Antibody Fv variants against a phage DNA packaging protein

Target, phage DNA packaging protein: MSILDGVKAYLRVDGNQEDEVIRTLIDTAKTFILQGTGVEVKETDAQSILCMHMIVGYWYENRNAVGQGAELPFTITAQLLQLETRGE

Starting Fv, numbered sequentially along its heavy (H:) and light (L:) chains: VH: QVQLVQSGAEVKKPGSSVKVSCKASGGSFSDHGYHWVRQAPGQGLEWMGGIILSLDSIDYNQRFKGRVTITADESTSTAYMELSSLRSEDTAVYYCARVYRDKTLVSPLAYWGQGTLVTVSS VL: DIVMTQTPLSLSVTPGQPASISCRSSQSLLRLLGRNSLHWYLQKPGQSPQLLIYFASRRFSGVPDRFSGSGSGTDFTLKISRVEAEDVGVYYCMQSLQLPLTFGQGTKLEIK

Backbone model:
């Protein structure tokens, strides 16, 4: 299952009409997570995948908030903090 | 405690390859990132690349594109760096270093090997 | 690539006197949750680099408290409150905001 397919399942999106928008959200979320936490999103890293799904899900429903960390819900920010500090 | 022990010094001719090993002890091997950093005589530090085995994560500095191969062997807790098509400018001390944090390559480099001198001369 | 610029490149200090080394990055090293991805290393003569300060201001295990780090964003400072003979070597800053990891040019500290 590709990252795109996993995100589409998370969003409950059928068909391919929104694939380009979803790819853009995925790429933006991966960059956001990497710059915010130092963690590269990887399919082998379930915690990183969860964070990416949550962020893409939020931005999919809130297109005006894309890329804006200050507008993220606390539950997402808490997950990002856990991702940033793991193994410390 | 965490220790990184590198293979011994090497003298190589231009055009050949060198493979340097870095044996880690004192912690989980596969979840940590292992980086390679080189230092030419009298010069600063240059990042070459790094690997996290458990995530299949390998990244290279584009300045070495095509010449550097980084691998690791969990069964021996050893990371490797191979540099091909050697030039005299590749004469340097090559260090391995382990990250501070789990499961990321973008981290402070907390533990360093003793360094391996590679001399490239005709 | 993020460019790291150190000043001065060389520093000669009388024992017991303070020393200060500056590091400037070409872009902000501040992460989303408030950490600065800037670290300081000392390479003593003939040795491997060793981590002194991580995330701009935290001392690594075993580092004397005369070493301190400060700064945020693009401007960072390493201070040694009272320089000792064992502090001789080359000091490097390094950013870990993104790959490639990049180092400053180094600052050579000598005792007068």
């Amino acid at each position: 299952m590709s990252i795109l397919d996993g995100v589409k399942a998370y969003l409950r999106v059928d068909g391919n009409q929104e694939d380009e928008v979803i790819r853009t959200l995925i790429d933006t979320a991966k960059t956001f997570i990497l710059q915010g936490t130092g963690v590269e999103v990887k399919e082998t890293d379930a915690q990183s995948i969860l964070c990416m799904h949550m962020i893409v899900g939020y931005w999919y429903e809130n297109r005006n908030a894309v890329g804006q960390g200050a507008e993220l819900p606390f539950t997402i920010t808490a997950q990002l903090l856990q991702l940033e500090t793991r193994g410390e | 405690q965490v220790q990184l022990v590198q293979s011994g010094a090497e003298v190589k001719k231009p055009g050949s390859s060198v493979k340097v090993s870095c044996k880690a002890s004192g912690g989980s091997f596969s979840d940590h990132g292992y980086h390679w950093v080189r230092q030419a005589p009298g010069q600063g530090l240059e990042w070459m690349g790094g690997i996290i085995l458990s995530l299949d994560s390998i990244d290279y500095n584009q300045r070495f594109k095509g010449r550097v191969t980084i691998t690791a062997d969990e069964s021996t807790s050893t990371a490797y760096m191979e540099l091909s098509s050697l030039r005299s400018e590749d004469t340097a001390v090559y260090y391995c270093a382990r990250v501070y944090r789990d499961k990321t390559l973008v981290s402070p480099l907390a533990y360093w090997g003793q360094g391996t001198l590679v001399t490239v001369s005709s | 690539d993020i460019v790291m610029t150190q000043t001065p490149l060389s520093l000669s200090v009388t024992p017991g006197q303070p020393a200060s080394i500056s590091c400037r990055s070409s872009q902000s090293l501040l992460r989303l949750l408030g950490r600065n991805s800037l670290h300081w290393y000392l390479q003593k003569p003939g040795q491997s680099p060793q981590l002194l300060i991580y995330f701009a201001s935290r001392r690594f295990s075993g580092v004397p408290d005369r070493f301190s780090g400060s700064g945020s964003g693009t401007d960072f400072t390493l201070k040694i409150s009272r320089v000792e003979a064992e502090d001789v070597g080359v000091y490097y800053c390094m950013q870990s905001l993104q790959l490639p990891l990049t180092f400053g040019q180094g600052t050579k500290l000598e005792i007068k």

All structures and outcomes below came from computational prediction, and none was measured at the bench.

Mutant 1. H:Arg101Lys + L:Leu33Gln left predicted affinity about level with the start, which remained the working design. In CDR-H3, H:Arg101 had hydrogen-bonded to the backbone of target Thr37, Leu83 and Glu84 and formed a salt bridge with Glu88. Lysine kept the Glu84 bond and simply rested against Glu88. In CDR-L1, L:Gln33 still met target Leu81 and Glu84 but lost Leu80, so the contacts given up appeared dispensable.

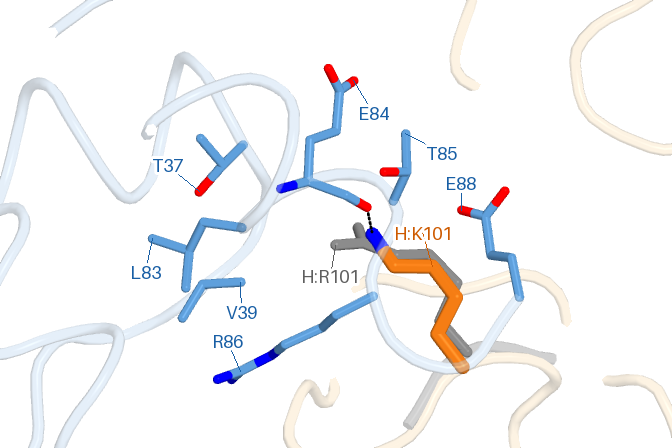
H:Arg101Lys, with the old side chain in gray, the new one in orange, and target residues including Thr37, Glu84 and Glu88 in blue. These views use one predicted model apiece and draw its polar contacts as dashes; the discussion ignores those that don't recur across predictions.

Mutant 2. With H:Lys103Glu + L:Leu33Met, predicted affinity fell sharply. H:Lys103 in CDR-H3 had lain against target Arg86 and bonded to it through its own backbone, while L:Leu33 had covered the target's helical Leu80, Leu81 and Glu84. The mutant could not be placed reliably, leaving its contacts and each edit's share of the loss unknown.

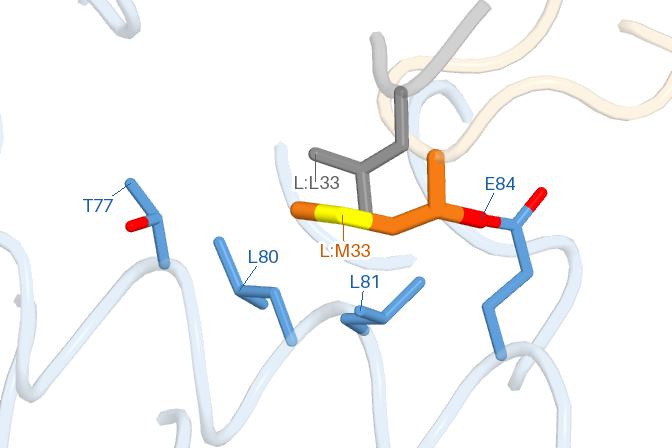
L:Leu33Met beside target Thr77, Leu80, Leu81 and Glu84.

Mutant 3. L:Arg35Ser was predicted to weaken binding. This CDR-L1 arginine had leaned on target Glu84 and formed a salt bridge with Glu88. No dependable pose emerged for serine, but a short, neutral side chain would presumably lack both the reach and the charge to engage this acidic pair.

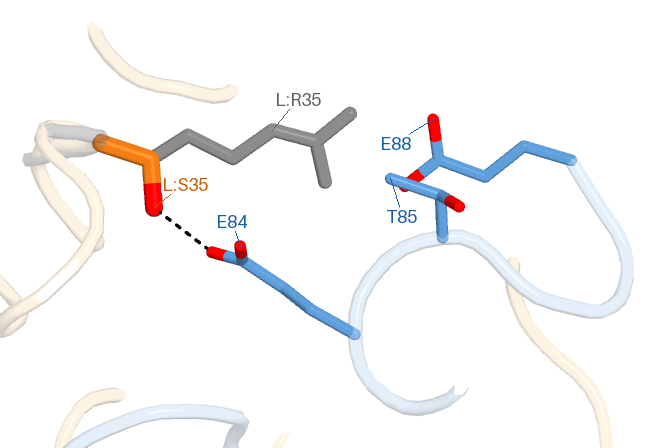
L:Arg35Ser with target Glu84, Thr85 and Glu88.

Mutant 4. The modelled interaction got weaker with H:Leu55Phe + H:Val106Leu. H:Leu55 in CDR-H2 had contacted target Thr44 and Asp45, its backbone bonding to Thr44, and H:Val106 in CDR-H3 had sat against target Gly38. Both edits added bulk, but the mutant's position was too uncertain to show whether either caused crowding.

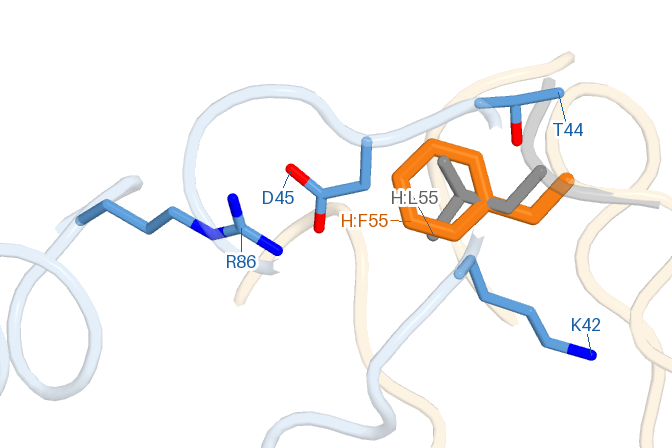
H:Leu55Phe near target Lys42, Thr44, Asp45 and Arg86.

Mutant 5. H:Arg101Asn raised predicted affinity greatly, and this mutant became the working design. Arginine's salt bridge and its bonds to target Thr37, Leu83 and Glu84 gave way to hydrogen bonds with Glu88 and the backbone of Arg86. Next door, H:Asp102 gained packing and a backbone-to-backbone bond with target Arg86, while H:Lys103 lost its own bond there. H:Leu55 traded target Asp45 for Lys42. The compact amide probably let CDR-H3 settle more favorably along the target's C-terminal loop.

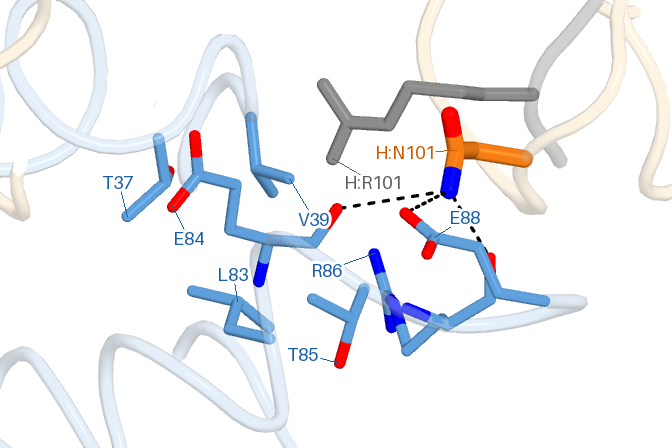
H:Arg101Asn among target Thr37, Leu83, Glu84, Arg86 and Glu88.

Mutant 6. H:Tyr100His + H:Val106Ala + L:Tyr54Lys made the modelled interaction much weaker. H:Tyr100 in CDR-H3 had pressed against target Glu88 and H:Val106 against target Gly38, while the framework residue L:Tyr54 had only grazed Glu88. Smaller side chains may have thinned the CDR-H3 packing, though the combined edits and lack of a trustworthy pose left the cause open.

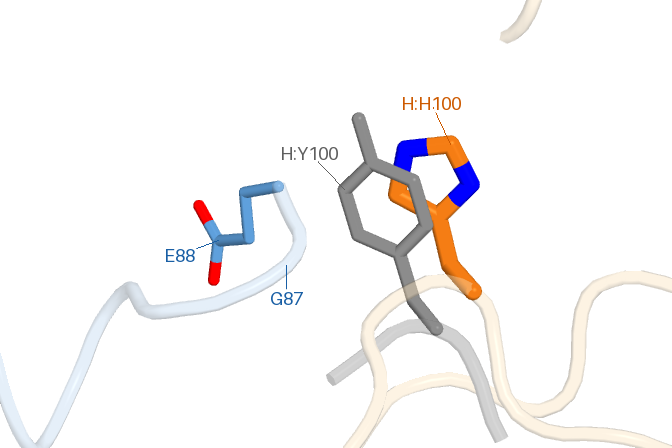
H:Tyr100His next to target Gly87 and Glu88.

Mutant 7. Predicted affinity dropped steeply with H:Ser57Tyr + H:Lys103Glu, and no clear binding arrangement emerged. H:Ser57 in CDR-H2 had lightly brushed target Glu40 and Lys42. H:Lys103 had lain against target Arg86 despite their shared positive charge, so glutamate might have seemed the better partner. Yet both mutants carrying it fared badly, perhaps because of acidic target residues nearby, although each also had a second edit that could have been responsible.

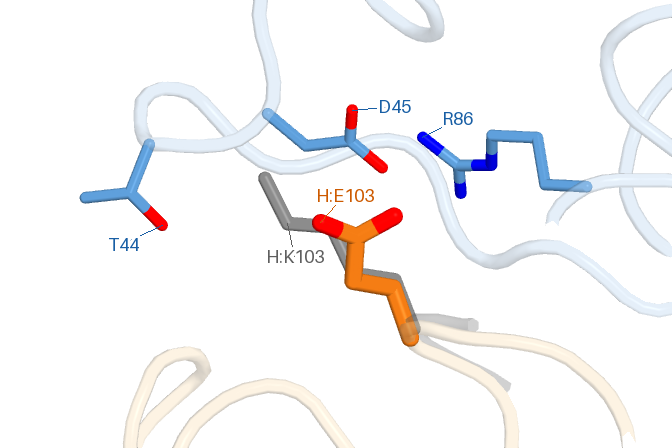
H:Lys103Glu, overlaid on the earlier design's pose, with target Thr44, Asp45 and Arg86.

Mutant 8. L:Arg31Asn was predicted to weaken binding severely. In the working design, this CDR-L1 arginine lay across target Gly36 and Thr37, bonded to the Thr37 backbone and formed a salt bridge with Glu84. The mutant had no well-defined pose. Asparagine, short and uncharged, probably could not link these two helical stretches of the target.

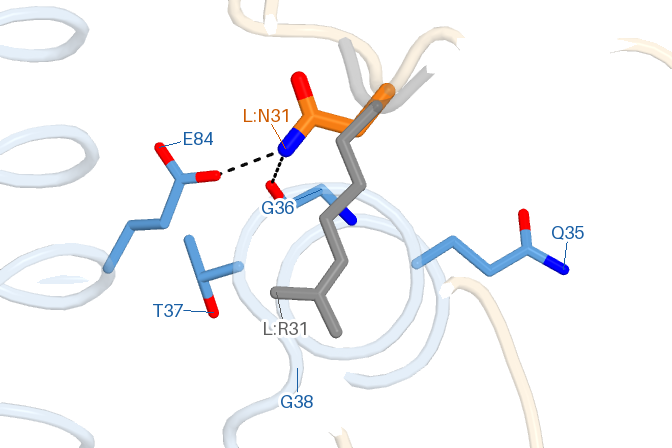
L:Arg31Asn with target Gln35, Gly36, Thr37 and Glu84.

Mutant 9. With H:Leu55Thr + H:Asp102Ile the modelled interaction got stronger, and both edits were carried forward. H:Thr55 only skimmed target Lys42, Thr44 and Asp45, where leucine had rested on Lys42. H:Ile102 kept the backbone pairing with target Arg86 and extended its packing to Gly87. Elsewhere, the H:Ser54 backbone gained a bond to target Thr44, and L:Arg31 switched from the backbone of target Thr37 to that of Leu34 and Gln35. Removing a negative charge near the target's acidic C-terminus may have helped.

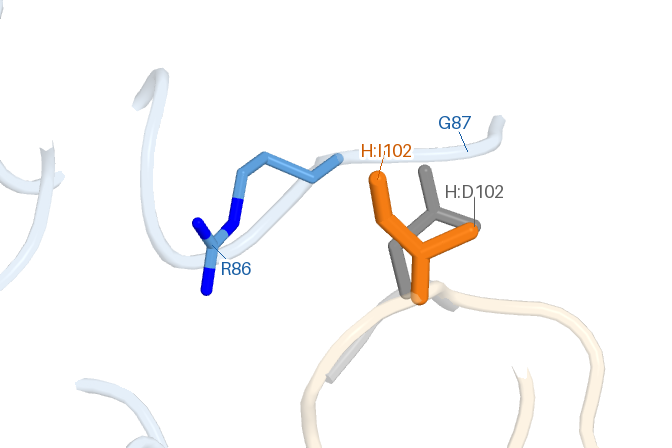
H:Asp102Ile beside target Arg86 and Gly87.

Mutant 10. H:Thr55Leu made little difference to predicted affinity, so the working design kept threonine. The restored leucine contacted target Thr44 and L:Leu32 picked up target Gly69, while the H:Ser54 bond disappeared. Because this mutant differed from mutant 5 only by H:Asp102Ile, it pointed to isoleucine as the source of the gain in mutant 9.

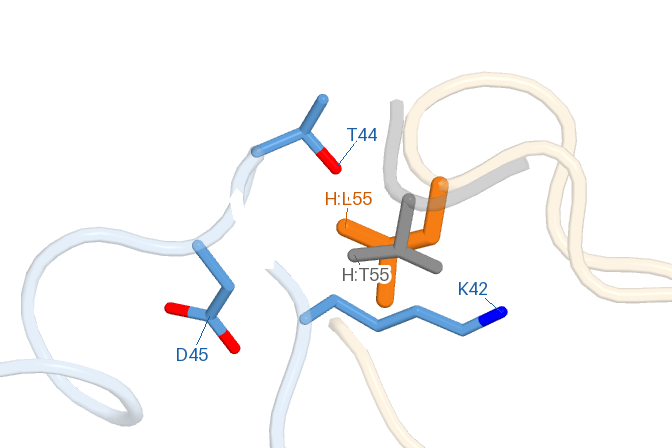
H:Thr55Leu facing target Lys42, Thr44 and Asp45.

Mutant 11. H:Tyr100Leu + H:Asn101Thr + H:Lys103Leu brought a large fall in predicted affinity. The replaced CDR-H3 residues had all engaged target Arg86 or Glu88, and their successors could not be located with any certainty. Threonine, shorter and branched, may have been unable to reproduce the hydrogen bonds of H:Asn101, but its effect could not be separated from that of the leucines.

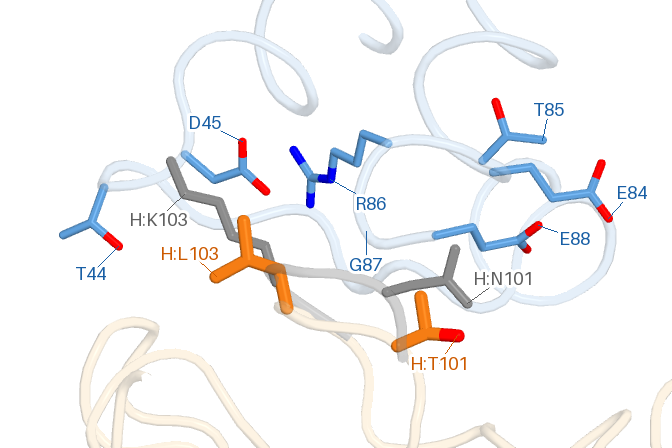
H:Asn101Thr + H:Lys103Leu near target Asp45, Glu84, Arg86 and Glu88.

Mutant 12. H:Thr55Leu + H:Tyr100Met + H:Val106Leu was predicted to strengthen binding, and all three edits entered the working design. H:Leu55 rested on target Lys42 and Thr44, while H:Met100 and H:Leu106 kept their predecessors' contacts with target Glu88 and Gly38, respectively. H:Asn101 gained a bond to the backbone of target Glu84, and L:Arg31 regained its Thr37 bond and Glu84 salt bridge, though the contacts with target Leu34 and Gly87 gained in mutant 9 were lost, as was the H:Ser54 bond. Since H:Thr55Leu alone had been neutral, the benefit probably came from the other edits or the combination. The result also cast suspicion on H:Phe55 in mutant 4, which had carried H:Leu106 in a different background.

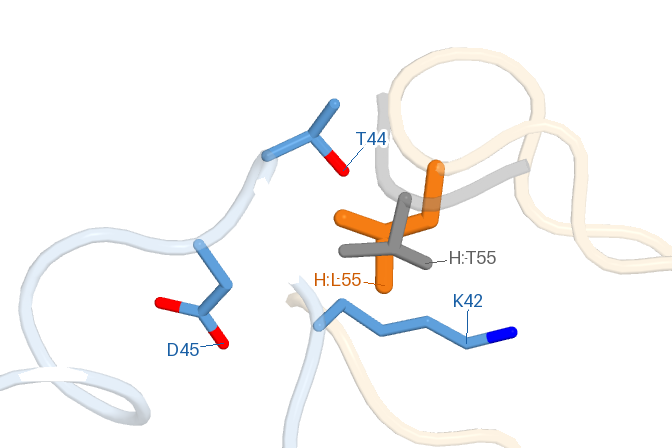
H:Thr55Leu alongside target Lys42, Thr44 and Asp45.

Mutant 13. The modelled interaction became far weaker with H:Asn101Arg + H:Lys103Tyr + L:Arg35Ser. These edits removed the asparagine bonded to target Glu84, Arg86 and Glu88, the lysine lying against target Asp45 and Arg86, and the arginine paired with Glu88. No reliable pose remained. The loss agreed with mutants 3 and 5, which had favored L:Arg35 and H:Asn101, and said little about the tyrosine.

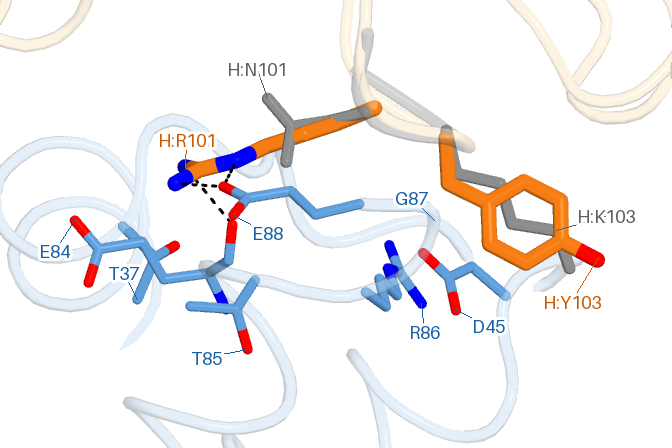
H:Asn101Arg + H:Lys103Tyr with target Thr37, Asp45, Glu84, Arg86 and Glu88.

Mutant 14. For H:Met100Asn + H:Ile102Lys + L:Leu32Pro, predicted affinity fell a long way. H:Met100 had contacted target Glu88, H:Ile102 had paired with target Arg86, and L:Leu32 in CDR-L1 had lain on target Phe32 and Gln35, bonding backbone to backbone with Gln35. Proline lacks a backbone NH and could have distorted the loop, while lysine could have repelled Arg86. Without a settled pose, both explanations stayed tentative.

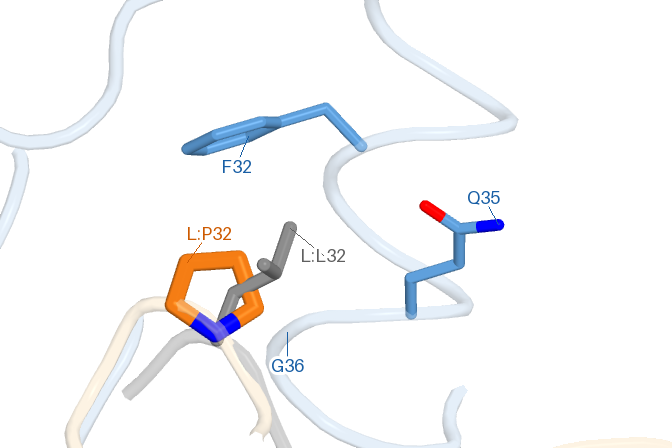
L:Leu32Pro beside target Phe32, Gln35 and Gly36.

Mutant 15. H:Leu55Ala + H:Thr104Val + L:Arg31Ser was predicted to weaken binding greatly. H:Thr104 in CDR-H3 had hydrogen-bonded to the backbone of target Gly38, which valine's side chain cannot do. Alanine offered less surface to target Lys42 and Thr44, and serine could not form the salt bridge with target Glu84. The mutant's placement was uncertain, but mutant 8 suggested that losing L:Arg31 might have been enough.

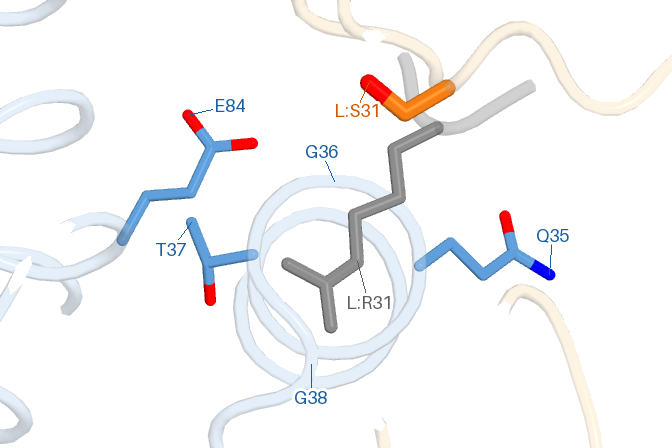
L:Arg31Ser near target Gln35, Gly36, Thr37 and Glu84.

The best design overall was mutant 12, with a well-defined modelled interface and far higher predicted affinity than the start. Its net edits were H:Tyr100Met + H:Arg101Asn + H:Asp102Ile + H:Val106Leu.

Final Fv: VH: QVQLVQSGAEVKKPGSSVKVSCKASGGSFSDHGYHWVRQAPGQGLEWMGGIILSLDSIDYNQRFKGRVTITADESTSTAYMELSSLRSEDTAVYYCARVMNIKTLLSPLAYWGQGTLVTVSS VL: DIVMTQTPLSLSVTPGQPASISCRSSQSLLRLLGRNSLHWYLQKPGQSPQLLIYFASRRFSGVPDRFSGSGSGTDFTLKISRVEAEDVGVYYCMQSLQLPLTFGQGTKLEIK

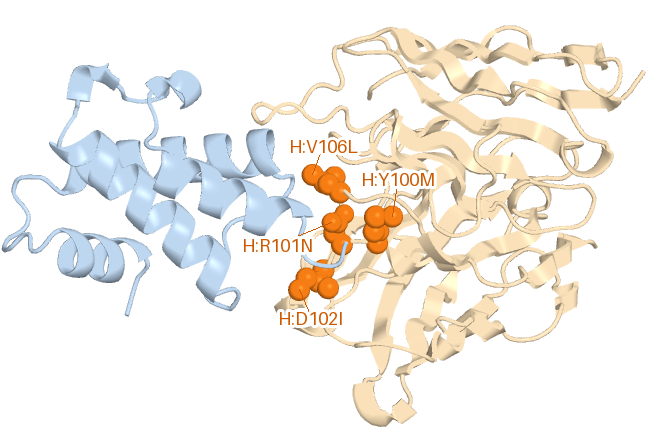
The whole final complex, with the target in pale blue, the binder in pale orange, and side chains that differ from the start as orange spheres.

The predictions favored a binder whose CDR-H3 followed the target from Glu84 to Glu88. The clearest preferences were for a compact hydrogen-bonding amide, H:Asn101, over a long cation, and for nonpolar H:Ile102 over aspartate beside target Arg86. With support only from combined edits, they also favored H:Met100 against target Glu88, H:Lys103 against target Asp45 and Arg86, and the H:Thr104 hydroxyl and aliphatic H:Leu106 at target Gly38. In CDR-H2, H:Leu55 and H:Thr55 served about equally.

In CDR-L1, the predictions favored long, positive side chains, L:Arg31 and L:Arg35, facing target Glu84 and Glu88. Nonpolar L:Leu32 and L:Leu33 covered target Phe32, Leu80 and Leu81, although L:Gln33 was tolerated. The results argued most directly against replacing either arginine with a short, neutral residue, and more tentatively against proline in this loop or swapping out H:Lys103 merely because it sat near a like charge.